# Mutations in a minibinder against a MADF domain-containing protein

The target is a MADF domain-containing protein from Endopterygota.

Target sequence: MMWSGEQLLELISLYQENPVIWDPKNPHYFKKNLKNDAWSNIAHSLERDVEECKNKMISLLASHRREKGKVKKSHSSGRGGDETYKSTWFAYKALAFLGDRNNPRKRRNTEVTALN

Starting binder sequence (74 residues): SLVEELLKMSDDELAAFIDRRFGGRLSPSDRRFYVRMLRRFVSAVRDGEADPNPRTQEEQLEEIFALAEEAIAQ

The predicted pose of the binder on its target:
């Protein structure tokens, strides 16, 4: 089934709201049933199959890694704001929250309950 | 496998494993963070809460290490 840009941005928004799926800082990150529950809720909200949502999100994450790499390389070799690579990919800003998962110093408050 | 080896370790041995694996290159706060993440992973596997697929467990473990390496590179 085809995905509109608006539907893809909604998927990203729902994914962001469920840090158990993507944030290793989440105390439940390794708990299979809690991840499955989160995916079931996302899929239900979008009225799509769980596997379809997972596969689409995998594709979006891969595209984001590629765009982020281009941006990073342009900052290392290019100087000046007008000459840096700026992503024109519609989802790039929507996925910016992923930058915090791999930087423990800039912690987000992604946990809903106390740490177990 | 490495997951099976980690399952035999105490919490102190898991902390020592992180120290050996990264050779002291983690800041003290990053060290605490990645030791905690490794302990959570091992606990979830022991308690039957993790994905039971051994390949998925290996991928999750490799993700912990990759995140730690990215923190060192910053």
């Amino acid at each position: 089934m085809m995905w509109s840009g608006e539907q893809l941005l909604e998927l990203i928004s729902l994914y962001q709201e469920n840090p158990v799926i993507w944030d290793p800082k989440n105390p439940h990150y390794f708990k299979k049933n809690l991840k499955n529950d989160a995916w079931s809720n996302i899929a239900h909200s979008l009225e799509r199959d769980v596997e379809e949502c997972k596969n689409k999100m995998i594709s979006l994450l891969a595209s984001h890694r590629r765009e982020k790499g281009k941006v990073k390389k342009s900052h290392s070799s290019g100087r000046g704001g007008d000459e840096t690579y700026k992503s024109t990919w519609f989802a790039y800003k929507a996925l910016a929250f992923l930058g915090d998962r791999n930087n423990p110093r800039k912690r987000r408050n992604t946990e809903v309950t106390a740490l177990n | 496998s490495l997951v099976e080896e980690l399952l035999k370790m105490s919490d102190d041995e898991l902390a020592a494993f992180i120290d050996r694996r990264f050779g002291g290159r983690l800041s003290p706060s990053d060290r605490r963070f990645y030791v905690r993440m490794l302990r959570r992973f091992v606990s979830a596997v022991r308690d039957g809460e993790a994905d039971p697929n051994p390949r998925t467990q290996e991928e999750q473990l490799e993700e912990i290490f990759a995140l730690a390496e990215e923190a060192i590179a910053q």

All structures and binding outcomes described here are computed predictions, and none has been measured.

## Helices 3 and 4 and the target's loops

Design 1 introduces R36Y in the binder's helix 3, where Arg36 lies near a like charge, target Arg107. With R36Y, predicted binding comes out far weaker than for the parent sequence, and the mutation is dropped. Tyr36 rests against target Ala114 and Leu115, while binder Arg40 loses its hydrogen bond to the backbone of target Lys25. Removing a likely repulsion may therefore disturb neighbouring interactions, although the contacts do not fully explain so large a loss.

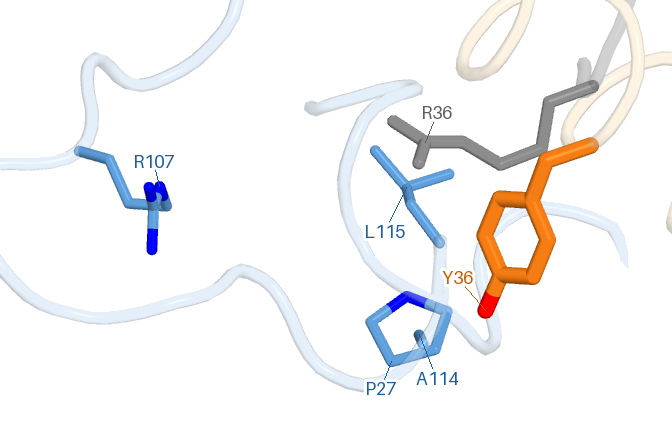
R36Y, with the old side chain in gray, the new one in orange, and target Pro27, Arg107, Ala114 and Leu115 in blue. The close-ups each come from a single predicted structure, whose polar contacts are dashed; a bond that most other predictions lack is treated as absent in the text.

Design 2 carries R32A, at a helix 3 position with no consistent contact with the target. The predicted consequence is preserved binding, and the parent sequence stands. Ala32 is equally uninvolved, and a new hydrogen bond from binder Tyr34 to the backbone of target Asn102 brings no evident benefit.

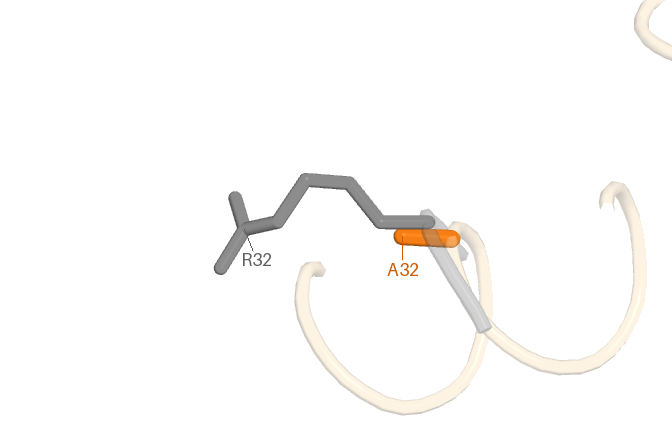
R32A, with no target residue near enough to be drawn.

Design 3 makes L67V in helix 4, where the leucine lies against target Pro24 and Asn102. In terms of predicted binding, L67V is a step backward, and Leu67 stays. Val67 only grazes target Arg101, and the salt bridge between that arginine and binder Glu63 disappears. Valine is probably too short to reach the proline ring, and its branching near the backbone also suits a helix less well.

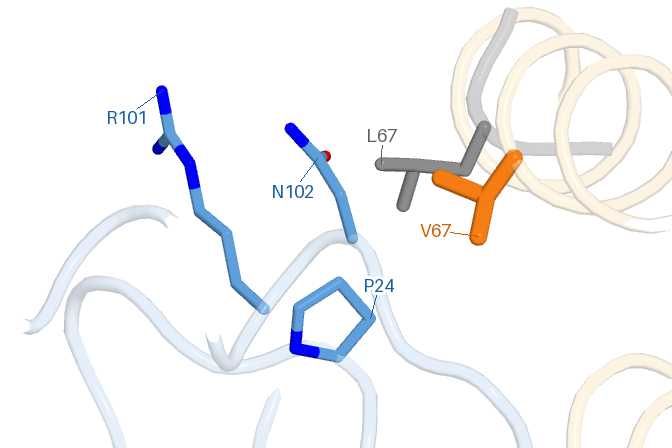
L67V, with target Pro24, Arg101 and Asn102.

## Helix 3 and the surface around target Lys25 and Pro104

Design 4 combines R40W+E58R. Binder Arg40 touches target Pro27 and hydrogen-bonds to the backbone of target Lys25, whereas Glu58, in helix 4, has no regular partner on the target. The predicted binding verdict is favorable, and both mutations enter the parent sequence. Trp40 spreads across target Lys25, Asn26 and Pro27, while Arg58 stays out of contact. The binder settles into a different position, bringing its Met37 against target Tyr29 and breaking the bridge from its Glu63 to target Arg101. A broad indole ring plausibly suits this proline-containing loop, but this design cannot apportion the gain between the mutations.

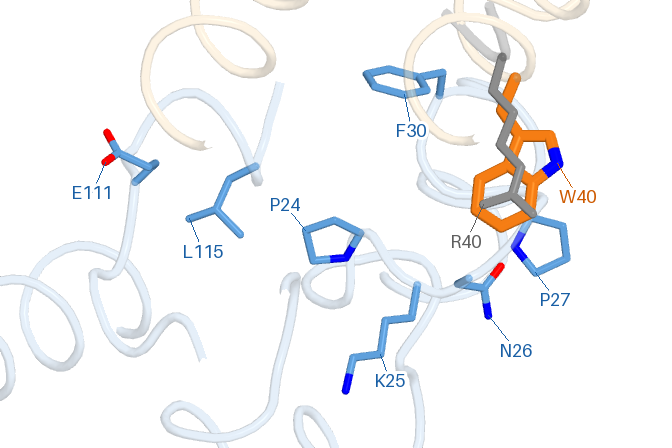
R40W, with target residues including Lys25, Asn26, Pro27 and Phe30.

Design 5 places D30Y in helix 3, replacing an aspartate that does not reliably reach the target. One would expect this variant to bind about as tightly as the parent sequence, and it is not adopted. Tyr30 meets target Pro104 and hydrogen-bonds to the backbone of target Asn102. The binder moves again, restoring the bridge from its Glu63 to target Arg101 but separating its Met37 from target Tyr29. These gains and losses may roughly cancel.

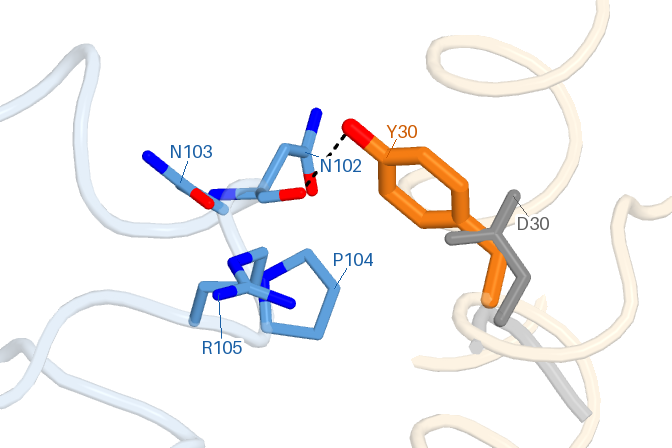
D30Y, with target Asn102, Asn103, Pro104 and Arg105.

Design 6 applies W40G to the tryptophan that covers target Lys25, Asn26 and Pro27. W40G leaves a weaker predicted binder, so Trp40 is retained. Gly40 gives up the whole patch and only brushes target Phe30. The result supports a role for the large ring, although glycine may also destabilize the helix.

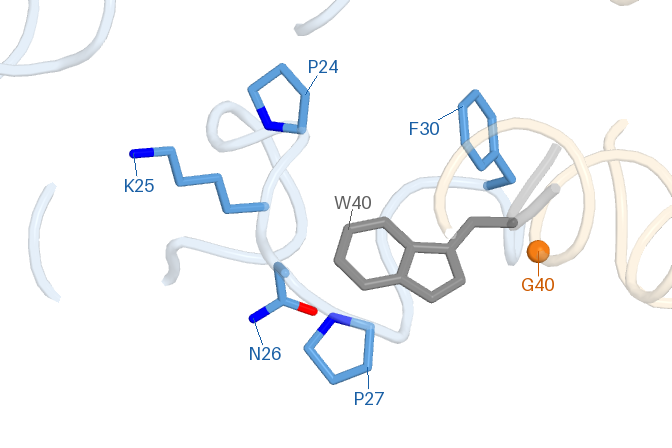
W40G, with target Pro24, Lys25, Asn26, Pro27 and Phe30.

Design 7 makes F33L in helix 3, where the phenylalanine now sits against target Pro24 and Lys25. With F33L, predicted binding comes out stronger, and the mutation joins the parent sequence. Leu33 keeps only the Lys25 contact, and in this model binder Met37 draws away from target Tyr29 and Phe30. The contacts do not explain the gain, though a smaller hydrophobic side chain may fit more easily beside the lysine.

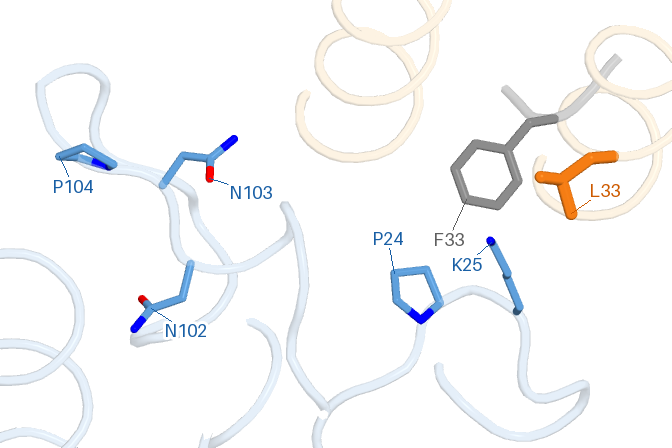
F33L, with target residues including Pro24, Lys25 and Pro104.

Design 8 revisits R32A on the updated parent sequence, in which Arg32 still has no lasting target contact. The computed consequence is again preserved binding, and Arg32 stays. The alanine also finds no partner, suggesting that this side chain contributes little to recognition.

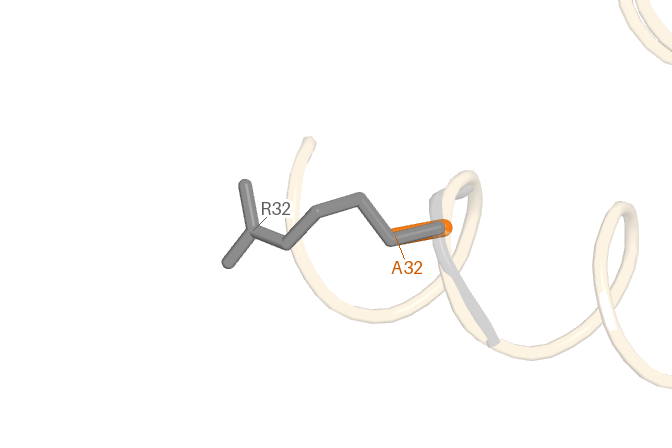
R32A in the updated parent sequence, with no target residue within drawing range.

## Helix 4 and the surface around target Tyr29 and Phe30

Design 9 introduces E62D at a binder glutamate that lightly brushes target Asn109. In terms of predicted binding, E62D is neither a gain nor a loss, and it is not carried forward. The shorter Asp62 falls out of contact, so the original touch probably matters little.

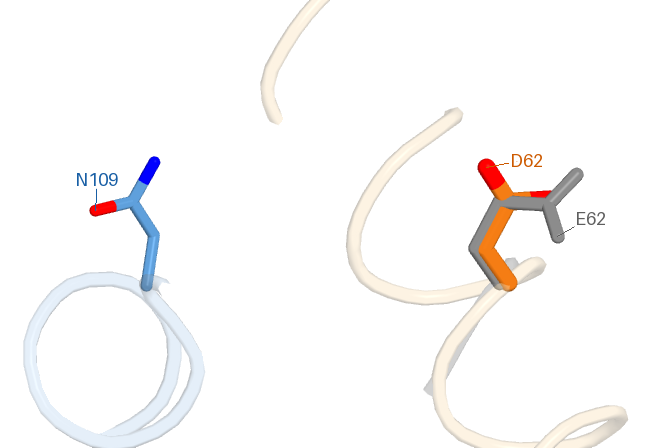
E62D, with target Asn109.

Design 10 carries Q60F, replacing a binder glutamine that lies against target Phe30 and Thr113. The predicted verdict on binding is favorable, and Q60F becomes part of the parent sequence. Phe60 contacts target Tyr29, Phe30 and Asn116, and neighbouring binder Glu59 now reaches target Val112. A phenyl ring likely complements the adjacent aromatic residues better than a polar amide does.

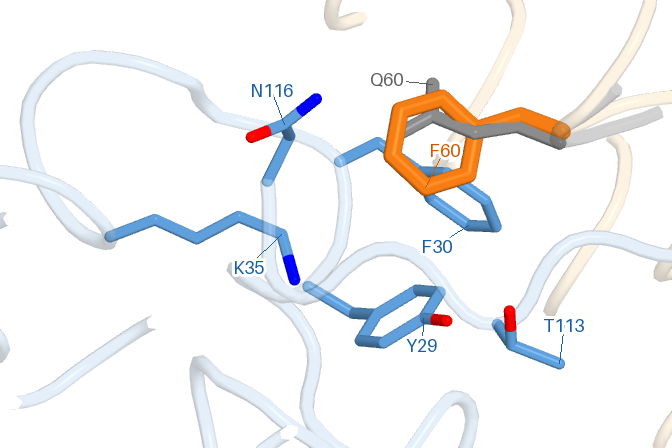
Q60F, with target residues including Tyr29, Phe30, Thr113 and Asn116.

Design 11 makes E63D. In the current parent sequence, Glu63 both leans on and hydrogen-bonds to target Tyr29, and it forms a salt bridge with target Arg101. One would expect the E63D variant to bind more weakly, and Glu63 is kept. Asp63 loses these interactions and only skims target Asn109 and Val112. A new bridge from binder Glu70 to target Arg105 does not compensate. Because the charge is unchanged, the missing methylene, and hence reach, is the likely cause.

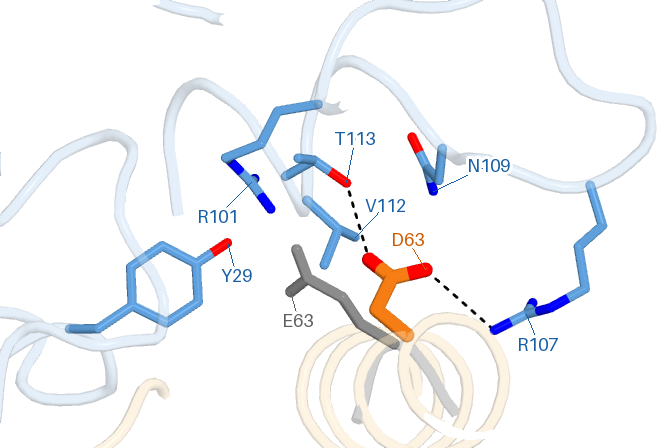
E63D, with target residues including Tyr29, Arg101, Asn109 and Val112.

Design 12 reverses a charge with E59K, where the binder's glutamate rests on target Val112. E59K leaves an about equally good predicted binder, and the parent sequence is unchanged. Lys59 touches the same valine, suggesting that this contact uses the aliphatic stem common to both residues.

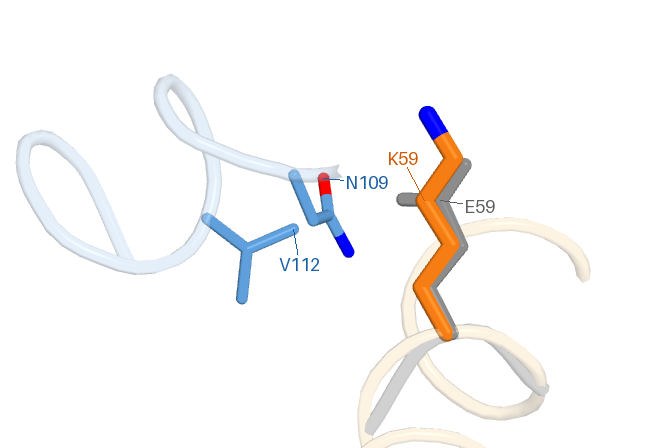
E59K, with target Asn109 and Val112.

Design 13 pairs M37V+F60Q. In the parent sequence's model, binder Met37 of helix 3 meets target Pro24 and Phe30, and binder Phe60 meets target Tyr29, Phe30 and Asn116. With this pair, predicted binding comes out weaker, and neither mutation is kept. Val37 retains only Phe30, and Gln60 returns to Phe30 and Thr113. Binder Trp40 also parts from target Phe30, as does binder Glu59 from target Val112. Undoing Q60F could account for the decline, so the effect of shortening Met37 remains uncertain.

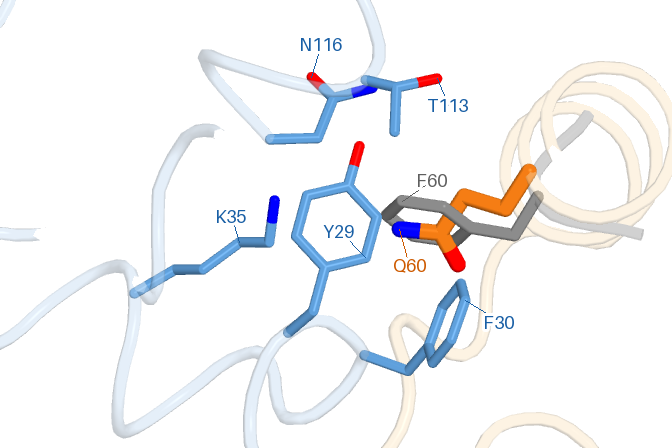
F60Q, with target residues including Tyr29, Phe30, Thr113 and Asn116.

Design 14 combines L67W+E70M in helix 4. Leu67 touches target Pro24, and Glu70 has no persistent partner on the target. The predicted consequence is weakened binding, and both mutations are dropped. Trp67 contacts target Pro24 and Tyr29, Met70 reaches target Asp100, and binder Glu59 loses target Val112. The indole may be too bulky for this site, or losing an acid near the target's arginines may be costly, but the two effects cannot be separated.

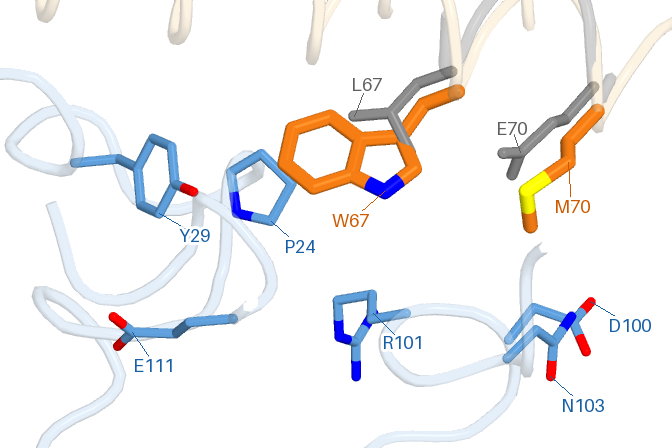
L67W+E70M, with target residues including Pro24, Tyr29, Asp100 and Arg101.

## The loop between helices 3 and 4

Design 15 introduces E49D. Binder Glu49 lies along target Lys31, forms a salt bridge with it, and shares a backbone-to-backbone hydrogen bond with target Lys32. In terms of predicted binding, E49D is level with the parent sequence, which stands. Asp49 loses the salt bridge but keeps the Lys31 contact and the backbone bond, suggesting that the bridge is dispensable.

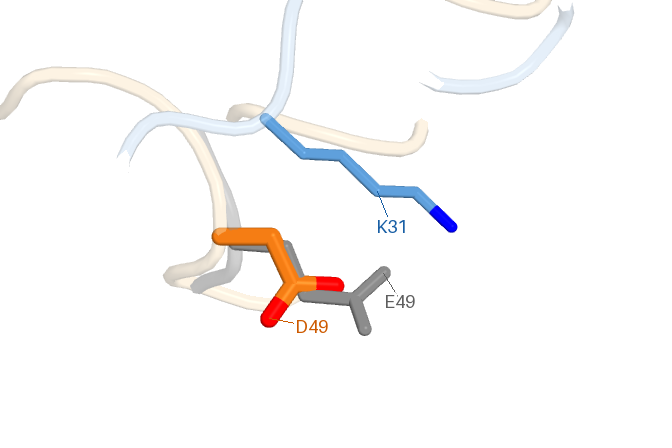
E49D, with target Lys31.

Design 16 pairs A50M+E70Q. Ala50, in the binder's loop, makes glancing contact with target Phe30 and Lys32, while Glu70 in helix 4 has no regular target contact. The predicted binding verdict is strongly unfavorable, and neither mutation is retained. Met50 presses against target Phe30, and Gln70 just reaches target Asp100. Crowding at Phe30 or loss of the negative charge could contribute, but neither is tested alone, and the contacts leave the size of the decline unexplained.

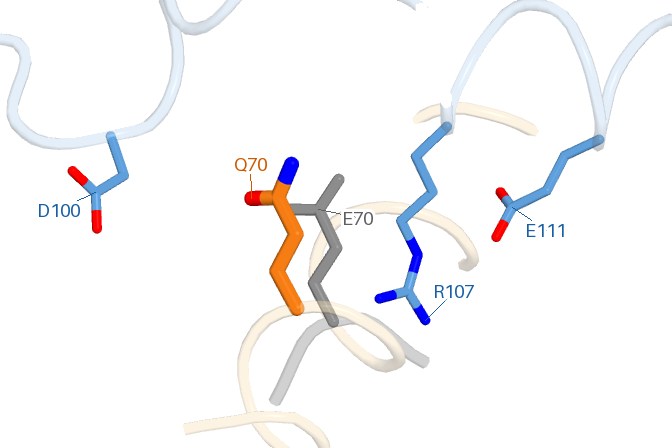
E70Q, with target Asp100, Arg107 and Glu111.

## The resulting binder and the target's preferences

The best sequence overall is that of design 10, carrying F33L+R40W+E58R+Q60F. It is predicted to bind far better than the starting sequence, with a confidently modelled interface.

Final binder sequence: SLVEELLKMSDDELAAFIDRRFGGRLSPSDRRLYVRMLRWFVSAVRDGEADPNPRTQREFLEEIFALAEEAIAQ

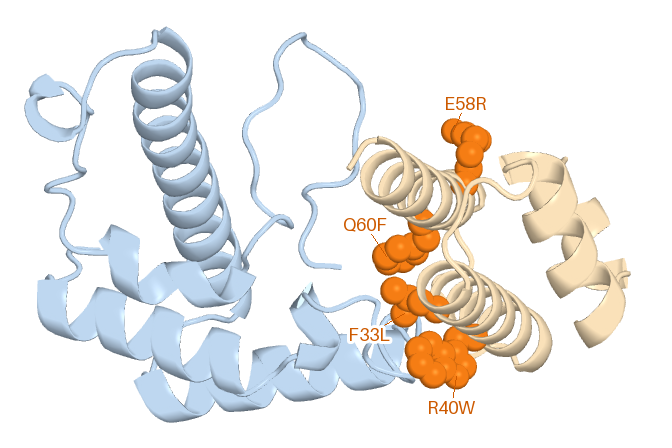
The whole final complex, with the target in pale blue, the binder in pale orange and the side chains that differ from the start as orange spheres.

The predictions favor a hydrophobic cradle for target Phe30, formed by binder Met37, Trp40, Phe41, Ala44, Phe60 and Ile64. Large aromatic residues suit position 40, which also covers target Lys25 to Pro27, and position 60, which also meets target Tyr29. Leucine is preferred to phenylalanine at position 33, beside target Lys25, and to valine at position 67, against target Pro24. Phe41, Ala44 and Ile64 are never varied, so their roles rest on modelled contacts alone.

Among polar residues, the predictions favor glutamate at binder position 63, long enough to reach target Tyr29 and Arg101. In the binder's loop, Glu49 and Asp51 pair with target Lys31 and Lys32, although aspartate serves equally well at 49. Binder positions 32, 59 and 62 tolerate the substitutions tried, and the contribution of Arg58 is unresolved.

The models argue against tyrosine at binder position 36 and against the shorter side chains tried at 40, 63 and 67. They also disfavor added bulk at 50 or 67 when combined with removal of the charge at 70. Additional contacts alone do not ensure stronger predicted binding, which appears to depend on side chains of suitable shape and reach along the target's Pro24 to Phe30 loop.